Engineer: The binder covers a long surface of a PilZ domain-containing protein from Eubacteriales, running from an N-terminal helix across hydrophobic strands to a projecting loop.

The target sequence is: MQQFDDSDMQELKDIVRVGIVSSVNAGGMTARVKIQDQGIVTGDLKIVQNPPRAEIKIKSGSCPADCEVEIKPWIPTVGQWVLCLFKPDGEGDGFILGGI

The starting two-helix minibinder is: SDLDRRILRTLKRKRKKLEEFRESLREVVEELKRIDEEEEGPSEGERRNIRRLIRNHEDMIRQIEAIIRRVKRVERLYDKMLSQ

A model of the two together, with the target as the first chain:
């Protein structure tokens, strides 16, 4: 019988947070987020591409110079509520999973 | 709490979308490998480009798999919390 304890709660708070996008760097595909429960603004979090739209552009019978994989990007907007996922190593690296 | 349940539902939805995206990328990589194996298809320069695309997208698959693992861990913690 497993119980949710204070250690589990601390682990959860270290890994996942909800916040509001404060700034976006579309060229770098990163954003900064103001964390809901502490008011702290994160460092640059990488924006995870959630929509599964990977397509190959290959002409029939070959893969010439115009062969590419196309992925339509998602970029959050300032003021959007987002779900963040952090690495547990304390380096502040992390990701934006998507809107909440 | 209602927020915690919303977070868990959102995590499950995002994980499923990431799993679908991973499979889409795997299909693309398999098609690129098939083209690379054709003896009379691409030129040597084109084969180098194909192999670069394969490597880059296999790296992306690995990154997505790492994210999925972490999301599943968080889902387990939320399930545990909400069931008490």
């Amino acid at each position: 019988m497993q119980q949710f304890d204070d250690s589990d709660m601390q682990e959860l708070k270290d890994i996942v947070r909800v916040g509001i996008v404060s700034s976006v760097n579309a060229g770098g595909m990163t954003a900064r987020v103001k964390i809901q429960d502490q008011g702290i603004v994160t460092g640059d979090l990488k924006i995870v591409q959630n929509p599964p739209r990977a397509e190959i552009k290959i002409k029939s019978g070959s893969c010439p110079a115009d062969c590419e994989v196309e992925i339509k990007p998602w970029i959050p907007t300032v003021g959007q509520w987002v779900l963040c996922l952090f690495k547990p190593d304390g380096e502040g690296d992390g990701f934006i999973l998507g809107g909440i | 709490s209602d927020l915690d349940r919303r977070i868990l539902r959102t995590l499950k939805r995002k994980r499923k979308k990431l799993e679908e995206f991973r499979e889409s990328l795997r299909e693309v990589v398999e098609e690129l490998k098939r083209i690379d194996e054709e003896e009379e298809g691409p030129s040597e320069g084109e084969r180098r480009n194909i192999r670069r695309l394969i490597r880059n997208h296999e790296d992306m698959i690995r990154q997505i798999e790492a994210i999925i693992r972490r999301v599943k861990r968080v889902e387990r913690l939320y399930d545990k919390m909400l069931s008490q």

Analyst: All the structures and binding effects here are computed, and would need confirming by experiment.

Engineer: In the binder, Asn49 grazes target Cys67, and Leu77 rests on target Asp8, Glu11 and Leu12. Would Asn49Ile/Leu77Trp be a gain or a loss?

Analyst: A predicted loss, with no reliable bound arrangement. Tryptophan may crowd the target helix, but either replacement could be responsible.

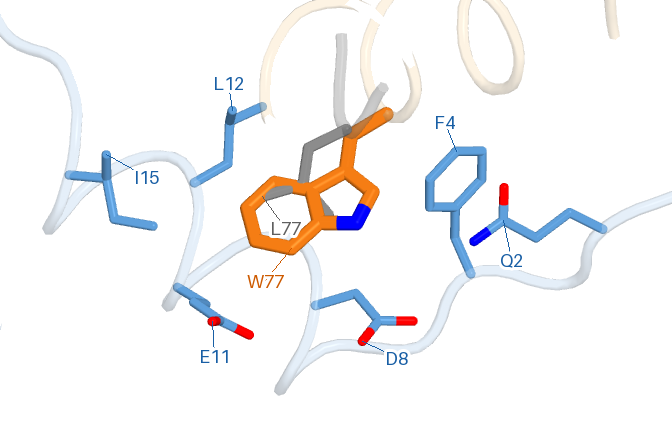
Leu77Trp, with the old side chain gray, the new one orange, and target residues including Asp8, Glu11 and Leu12 blue. Here and below, any dashes link polar atoms that lie close in one sampled model; the text counts only contacts that most of the models share.

Engineer: How does Lys14Asn/Met60Ile affect recognition? The lysine touches target Gly98, and the methionine target Ile71.

Analyst: Recognition is predicted to suffer. This mutant cannot be placed with confidence, so no contacts explain why.

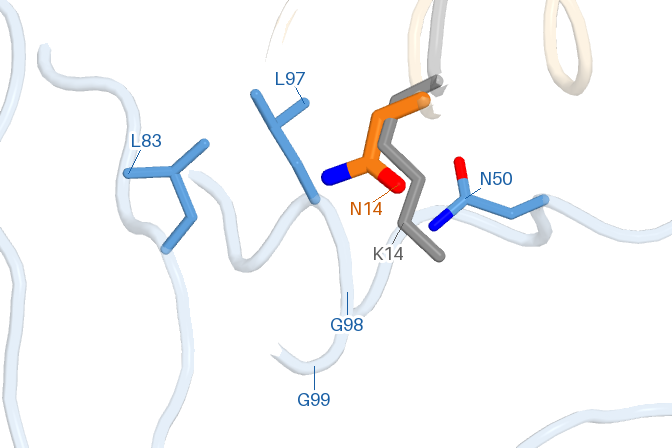
Lys14Asn, laid onto the earlier pose, near target Asn50, Leu97 and Gly98.

Engineer: Evaluate Phe21Ile/Leu77Ile: better, worse or equivalent? The phenylalanine meets target Ala54 and Ile71, and the leucine lies along the target helix.

Analyst: A worse binder in prediction, with uncertain placement. Isoleucine, branching near the backbone, may fit one or both sites poorly.

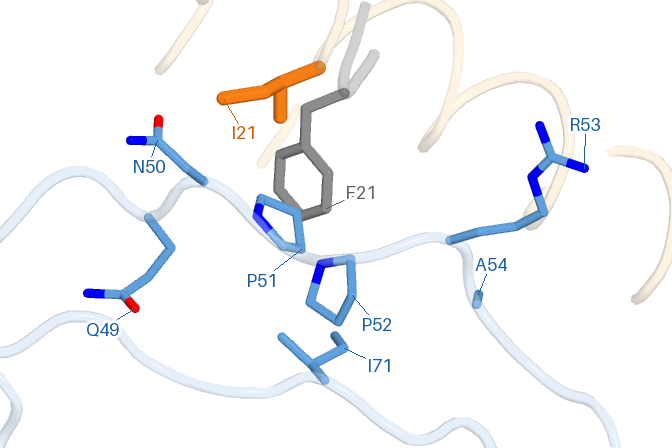
Phe21Ile near target Asn50, Ala54 and Ile71.

Engineer: Does Lys14Glu/Met60Arg, changing the residues against target Gly98 and Ile71, outperform the start?

Analyst: Yes, by a large predicted margin, making it the best design so far. Binder Glu14 hydrogen-bonds to target Asn50 and touches Leu97 and Gly98. Binder Arg60 stays against target Ile71, while binder Arg13 gains a hydrogen bond to the target's Gly99 backbone. A carboxylate plausibly suits the asparagine's amide, though neither replacement is tested alone.

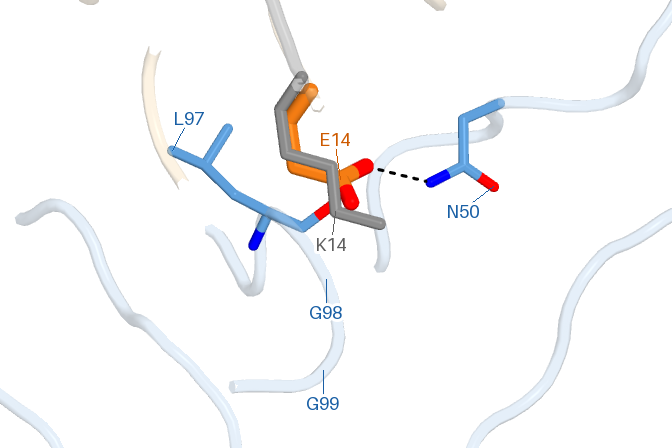
Lys14Glu beside target Asn50, Leu97, Gly98 and Gly99.

Engineer: Before I order Ile7Glu/Lys80Leu, does it hurt binding? The isoleucine contacts target Val18 and Leu83; the lysine touches target Gln3 and Phe4 and pairs with Asp8.

Analyst: Yes, predicted binding suffers badly. The glutamate keeps only Val18, and the leucine stays by the target's N-terminus without the salt bridge. Both charge on a hydrophobic patch and the lost ion pair could contribute.

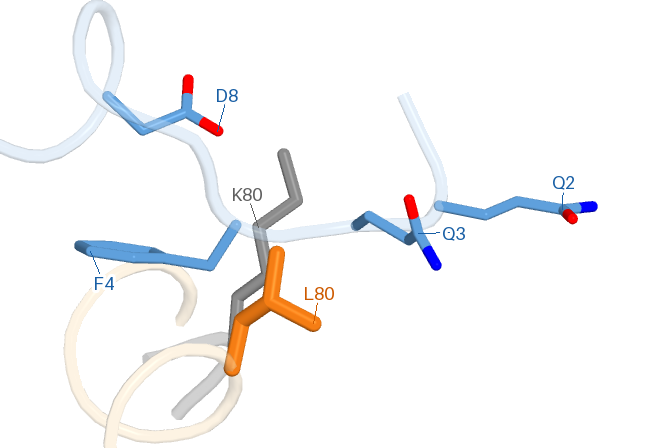
Lys80Leu beside target Gln2, Gln3, Phe4 and Asp8.

Engineer: Should I worry about Leu32Ile/Glu46Arg? The leucine sits on target Ile56, and the glutamate skims target Cys63, Ala65 and Asp66.

Analyst: No, modelled binding is about the same, and the pair is not kept. The isoleucine has no lasting contact, while the arginine settles against Cys63 and Ala65. The changes may be minor or may cancel.

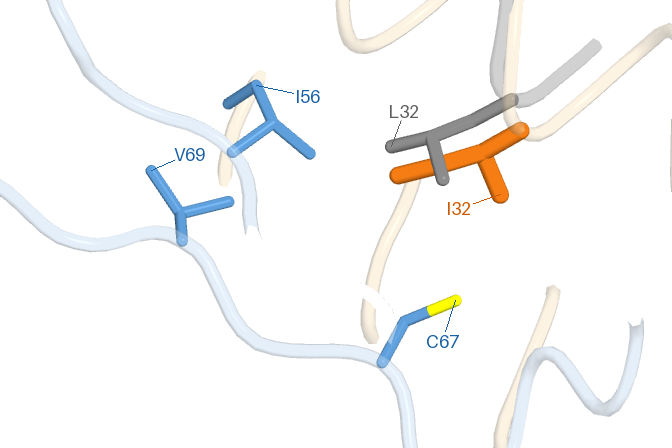
Leu32Ile near target Ile56, Cys67 and Val69.

Engineer: Is Arg6His/Leu53Tyr a gain or a loss? The arginine hydrogen-bonds to the target's Ile100 backbone, and the leucine lies across target Cys67, Glu68 and Val69.

Analyst: A computed loss. The histidine touches Ile100 without that bond, and the tyrosine keeps only Cys67. Binder Ser24 also loses its hydrogen bond to target Ala54, so weaker anchoring to the target backbone may be the cause.

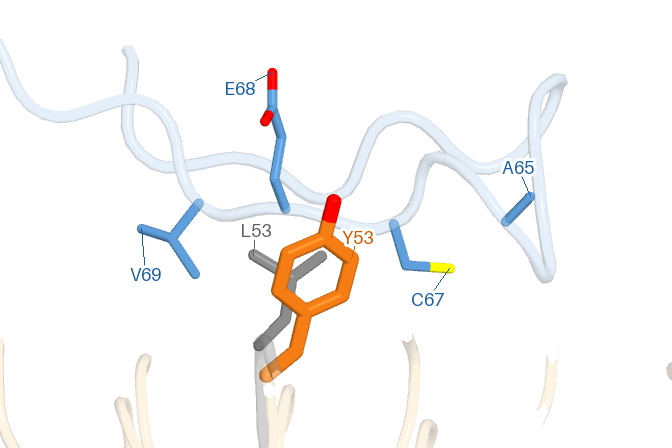
Leu53Tyr beside target Cys67, Glu68 and Val69.

Engineer: What does Thr10Met/Met81Ile do to recognition? The threonine touches target Leu83 and Ile100, and the methionine target Phe4.

Analyst: Predicted recognition suffers greatly. Both positions keep their partners, and the isoleucine adds target Met9 and Leu12, but binder Ile7 leaves target Val18 and Leu83. Perhaps the longer side chain at binder position 10 displaces the first helix.

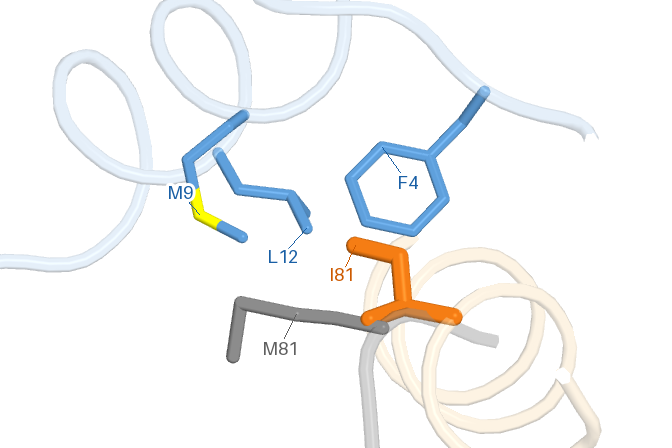
Met81Ile beside target Phe4, Met9 and Leu12.

Engineer: How do you rate Glu39Tyr/Val74Leu? The glutamate, in the binder's loop, has no stable partner; the valine, in its second helix, touches target Val16.

Analyst: A better binder by prediction, and both replacements carry forward. The tyrosine reaches target Cys63 and Pro64, while the leucine spans target Ile15, Val16 and Leu85. A ring against proline, a better-filled hydrophobic patch, or both could explain it.

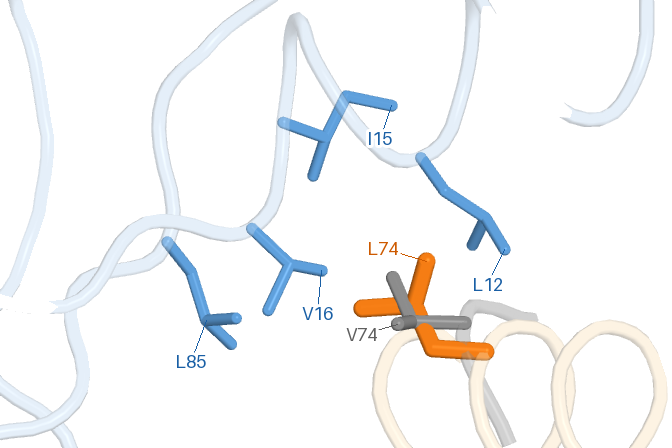
Val74Leu among target Leu12, Ile15, Val16 and Leu85.

Engineer: Does Leu53Tyr/Tyr78Val beat the best design so far? The leucine covers target Cys67 through Val69, and binder Tyr78 meets target Leu12 and Val16.

Analyst: No, it is predicted to fall far short, with no dependable pose. Both mutants with binder Tyr53 fare worse, hinting that the ring fits that strand poorly, though neither isolates it.

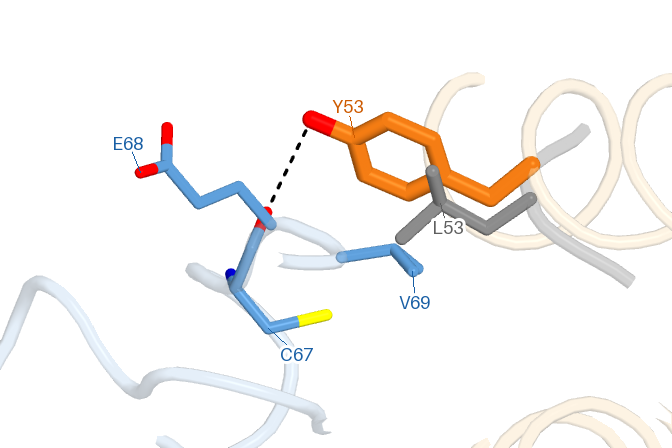
Leu53Tyr with target Cys67, Glu68 and Val69.

Engineer: Before Arg13Thr/Leu32Tyr goes on the order sheet, does it hurt? The arginine bonds to the target's Gly99 backbone, and the leucine contacts target Ile56.

Analyst: Yes, computed binding drops sharply. The threonine makes no steady contact, probably being too short, and the tyrosine moves to target Cys67.

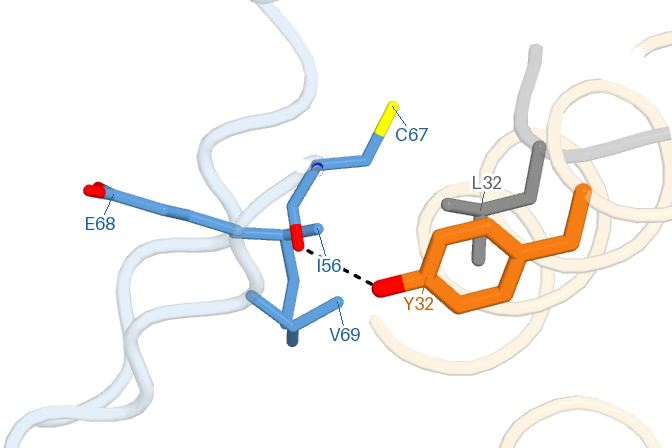
Leu32Tyr near target Ile56, Cys67 and Val69.

Engineer: Might Leu32Tyr/Glu46His wreck binding? The leucine touches target Ile56; the glutamate now lies against target Ala65 and the like-charged Asp66.

Analyst: Yes, binding is expected to be far worse. The tyrosine only brushes target Ile58 and Val69, and the histidine touches target Cys63. Any relief of charge repulsion seems outweighed, possibly by poorly fitting rings.

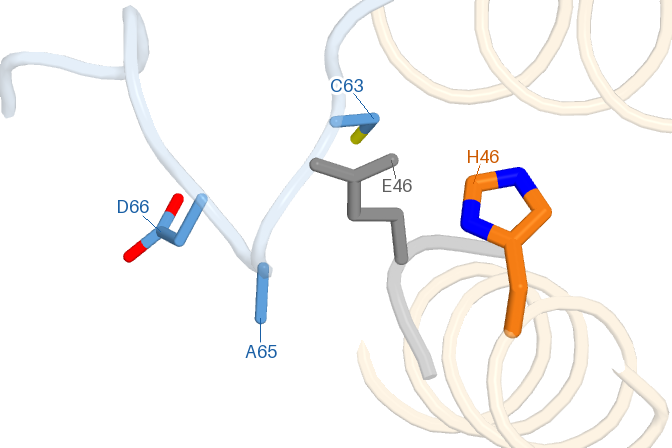
Glu46His near target Cys63, Ala65 and Asp66.

Engineer: Would Val28Met/Glu46Tyr be a gain or a loss? The valine nestles among target Ala54, Ile56 and Val69, and the glutamate is by Ala65 and Asp66.

Analyst: A large predicted loss. The methionine keeps the same partners. The tyrosine contacts target Pro64 and Ala65, which binder Ile35 loses, so added bulk may disturb the fit around that loop.

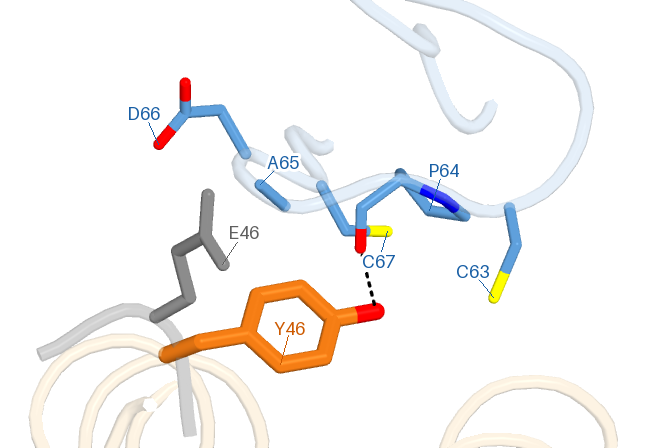
Glu46Tyr beside target Pro64, Ala65 and Asp66.

Engineer: Help me understand how Glu31Gln affects recognition. The glutamate leans on target Ile56.

Analyst: Modelled recognition looks essentially the same, so glutamate stays. Glutamine makes the same contact, suggesting the charge matters little there.

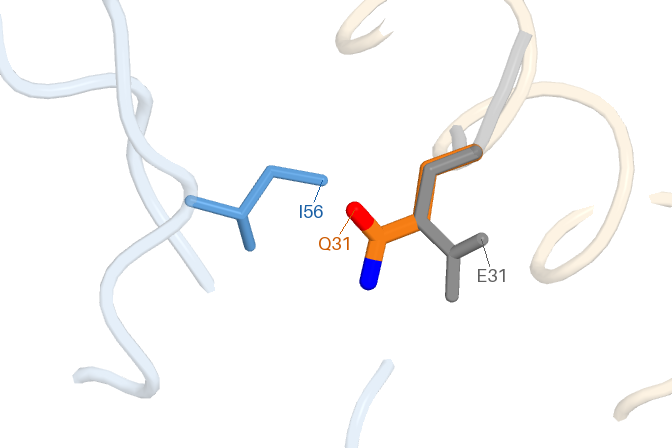
Glu31Gln beside target Ile56.

Engineer: Evaluate Arg70Leu. The arginine hydrogen-bonds to the backbone of target Phe86.

Analyst: A better binder in prediction, and it becomes the best design so far. Leucine trades that bond for contact with target Leu85 and Phe95. This lone replacement earns the credit, probably because covering nonpolar side chains is worth more here than the hydrogen bond.

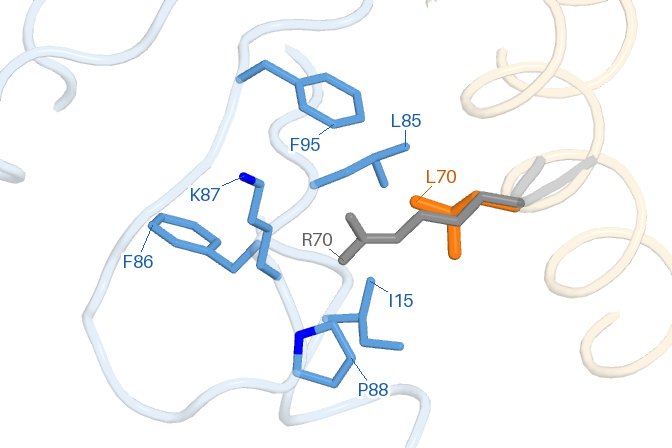
Arg70Leu near target Leu85, Phe86 and Phe95.

Engineer: Does Ile7Trp/Glu27Ile outperform that design? Binder Ile7 sits on target Val16, Val18 and Leu83, and the glutamate hardly reaches target Arg53.

Analyst: No, it is predicted to underperform badly. The tryptophan exchanges Val16 for target Ile100, the new isoleucine finds no steady partner, and binder Leu11 loses target Leu83. The large ring may disrupt its neighbour's packing.

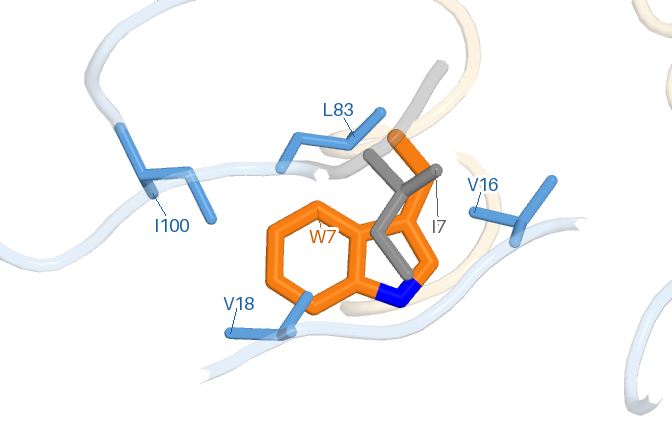
Ile7Trp among target Val16, Val18, Leu83 and Ile100.

Engineer: If I order Leu18Phe/Leu25Met, does binding suffer? These leucines touch target Asn50 and Ala54, respectively.

Analyst: Yes, it is predicted to weaken. The phenylalanine adds target Val48 and Leu97, and the methionine shifts to target Ile56 and Ile71. However, binder Ile67 loses target Phe95 and binder Lys80 loses its salt bridge, so the local gains may cost fit elsewhere.

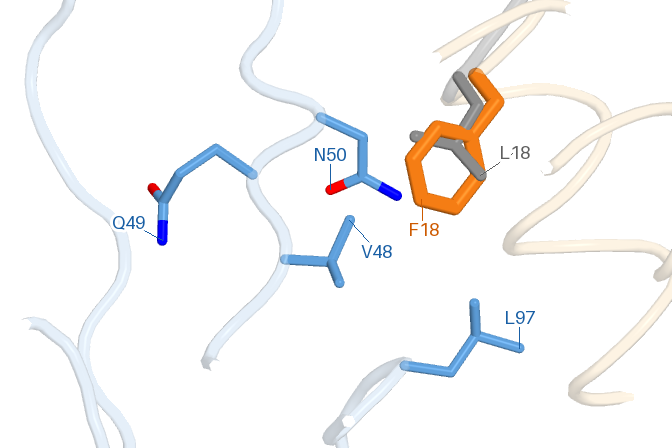
Leu18Phe near target Val48, Asn50 and Leu97.

Engineer: Should Glu14Arg/Leu32His worry me? The glutamate bonds to target Asn50 and touches Leu97 and Gly98; the leucine meets target Ile56.

Analyst: Yes, binding is predicted to worsen greatly. The arginine keeps only Leu97, and the histidine has no stable contact. Losing the Asn50 bond may matter. Losing Ile56 is a weaker explanation, since the mutant with binder Ile32 tolerates that.

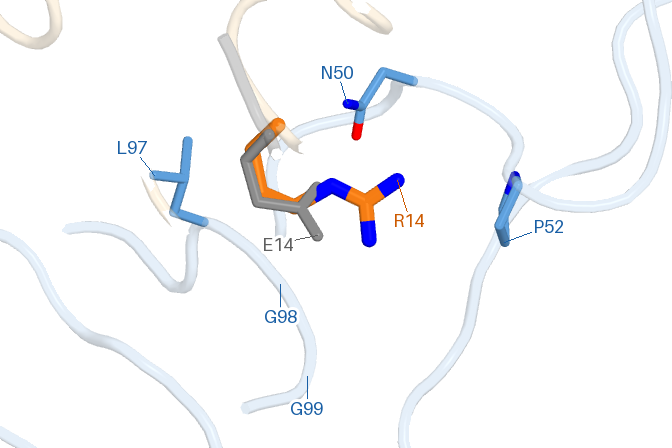
Glu14Arg near target Asn50, Leu97 and Gly98.

Engineer: Is Leu11Arg a gain or a loss? The leucine rests against target Leu83.

Analyst: A large computed loss, leaving no trustworthy bound structure. The likely cause is a charge forced into a hydrophobic contact.

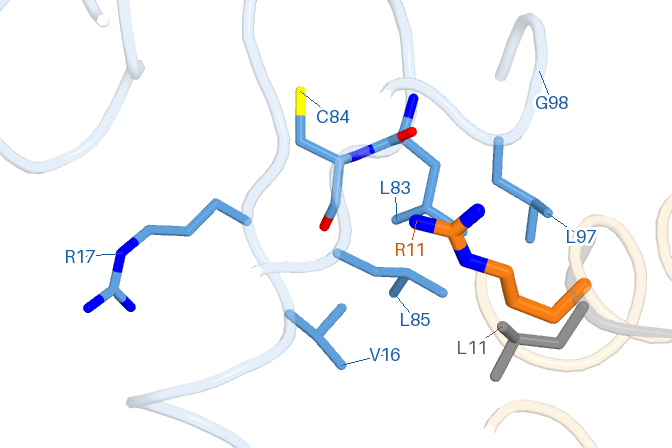
Leu11Arg, laid onto the earlier pose, near target Val16, Leu83 and Leu97.

Engineer: Which design is best overall?

Analyst: The one carrying Lys14Glu/Glu39Tyr/Met60Arg/Arg70Leu/Val74Leu. It has a confidently modelled interface and is predicted to bind far better than the start.

Its sequence is: SDLDRRILRTLKRERKKLEEFRESLREVVEELKRIDEEYEGPSEGERRNIRRLIRNHEDRIRQIEAIIRLVKRLERLYDKMLSQ

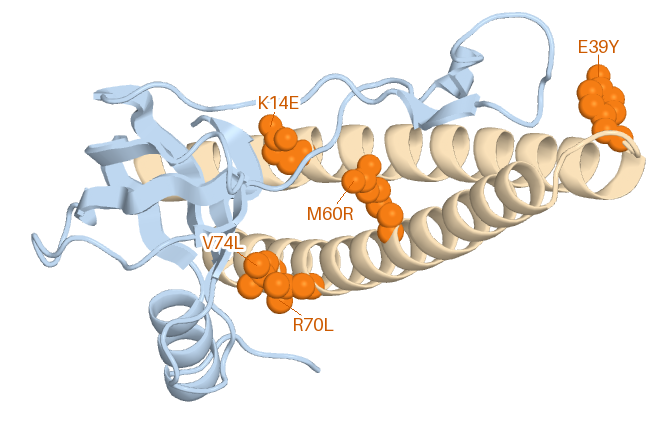
The whole final complex, with the target pale blue, the binder pale orange and side chains that differ from the start as orange spheres.

Engineer: What does this target want from a binder?

Analyst: The predictions favor medium-sized aliphatic side chains at binder positions 7, 11, 70 and 74, covering target Val16, Val18, Leu83, Leu85 and Phe95. The evidence is clearest for leucine at 11 and 70, each changed alone. Further along, binder Phe21, Val28 and Leu53 cover the region around target Val69 and Ile71, and binder Tyr39 meets target Pro64.

They also favor specific polar partners: binder Glu14 with target Asn50, binder Arg13 and Ser24 with the target backbone, and binder Arg73 and Lys80 with target Glu11 and Asp8.

They disfavor arginine at binder position 11. More tentatively, because these replacements come in pairs, they disfavor charge at 7, asparagine or arginine at 14, and bulky rings at 7, 32, 46, 53 and 77. Extra bulk appears useful only where it leaves the neighbouring contacts in place.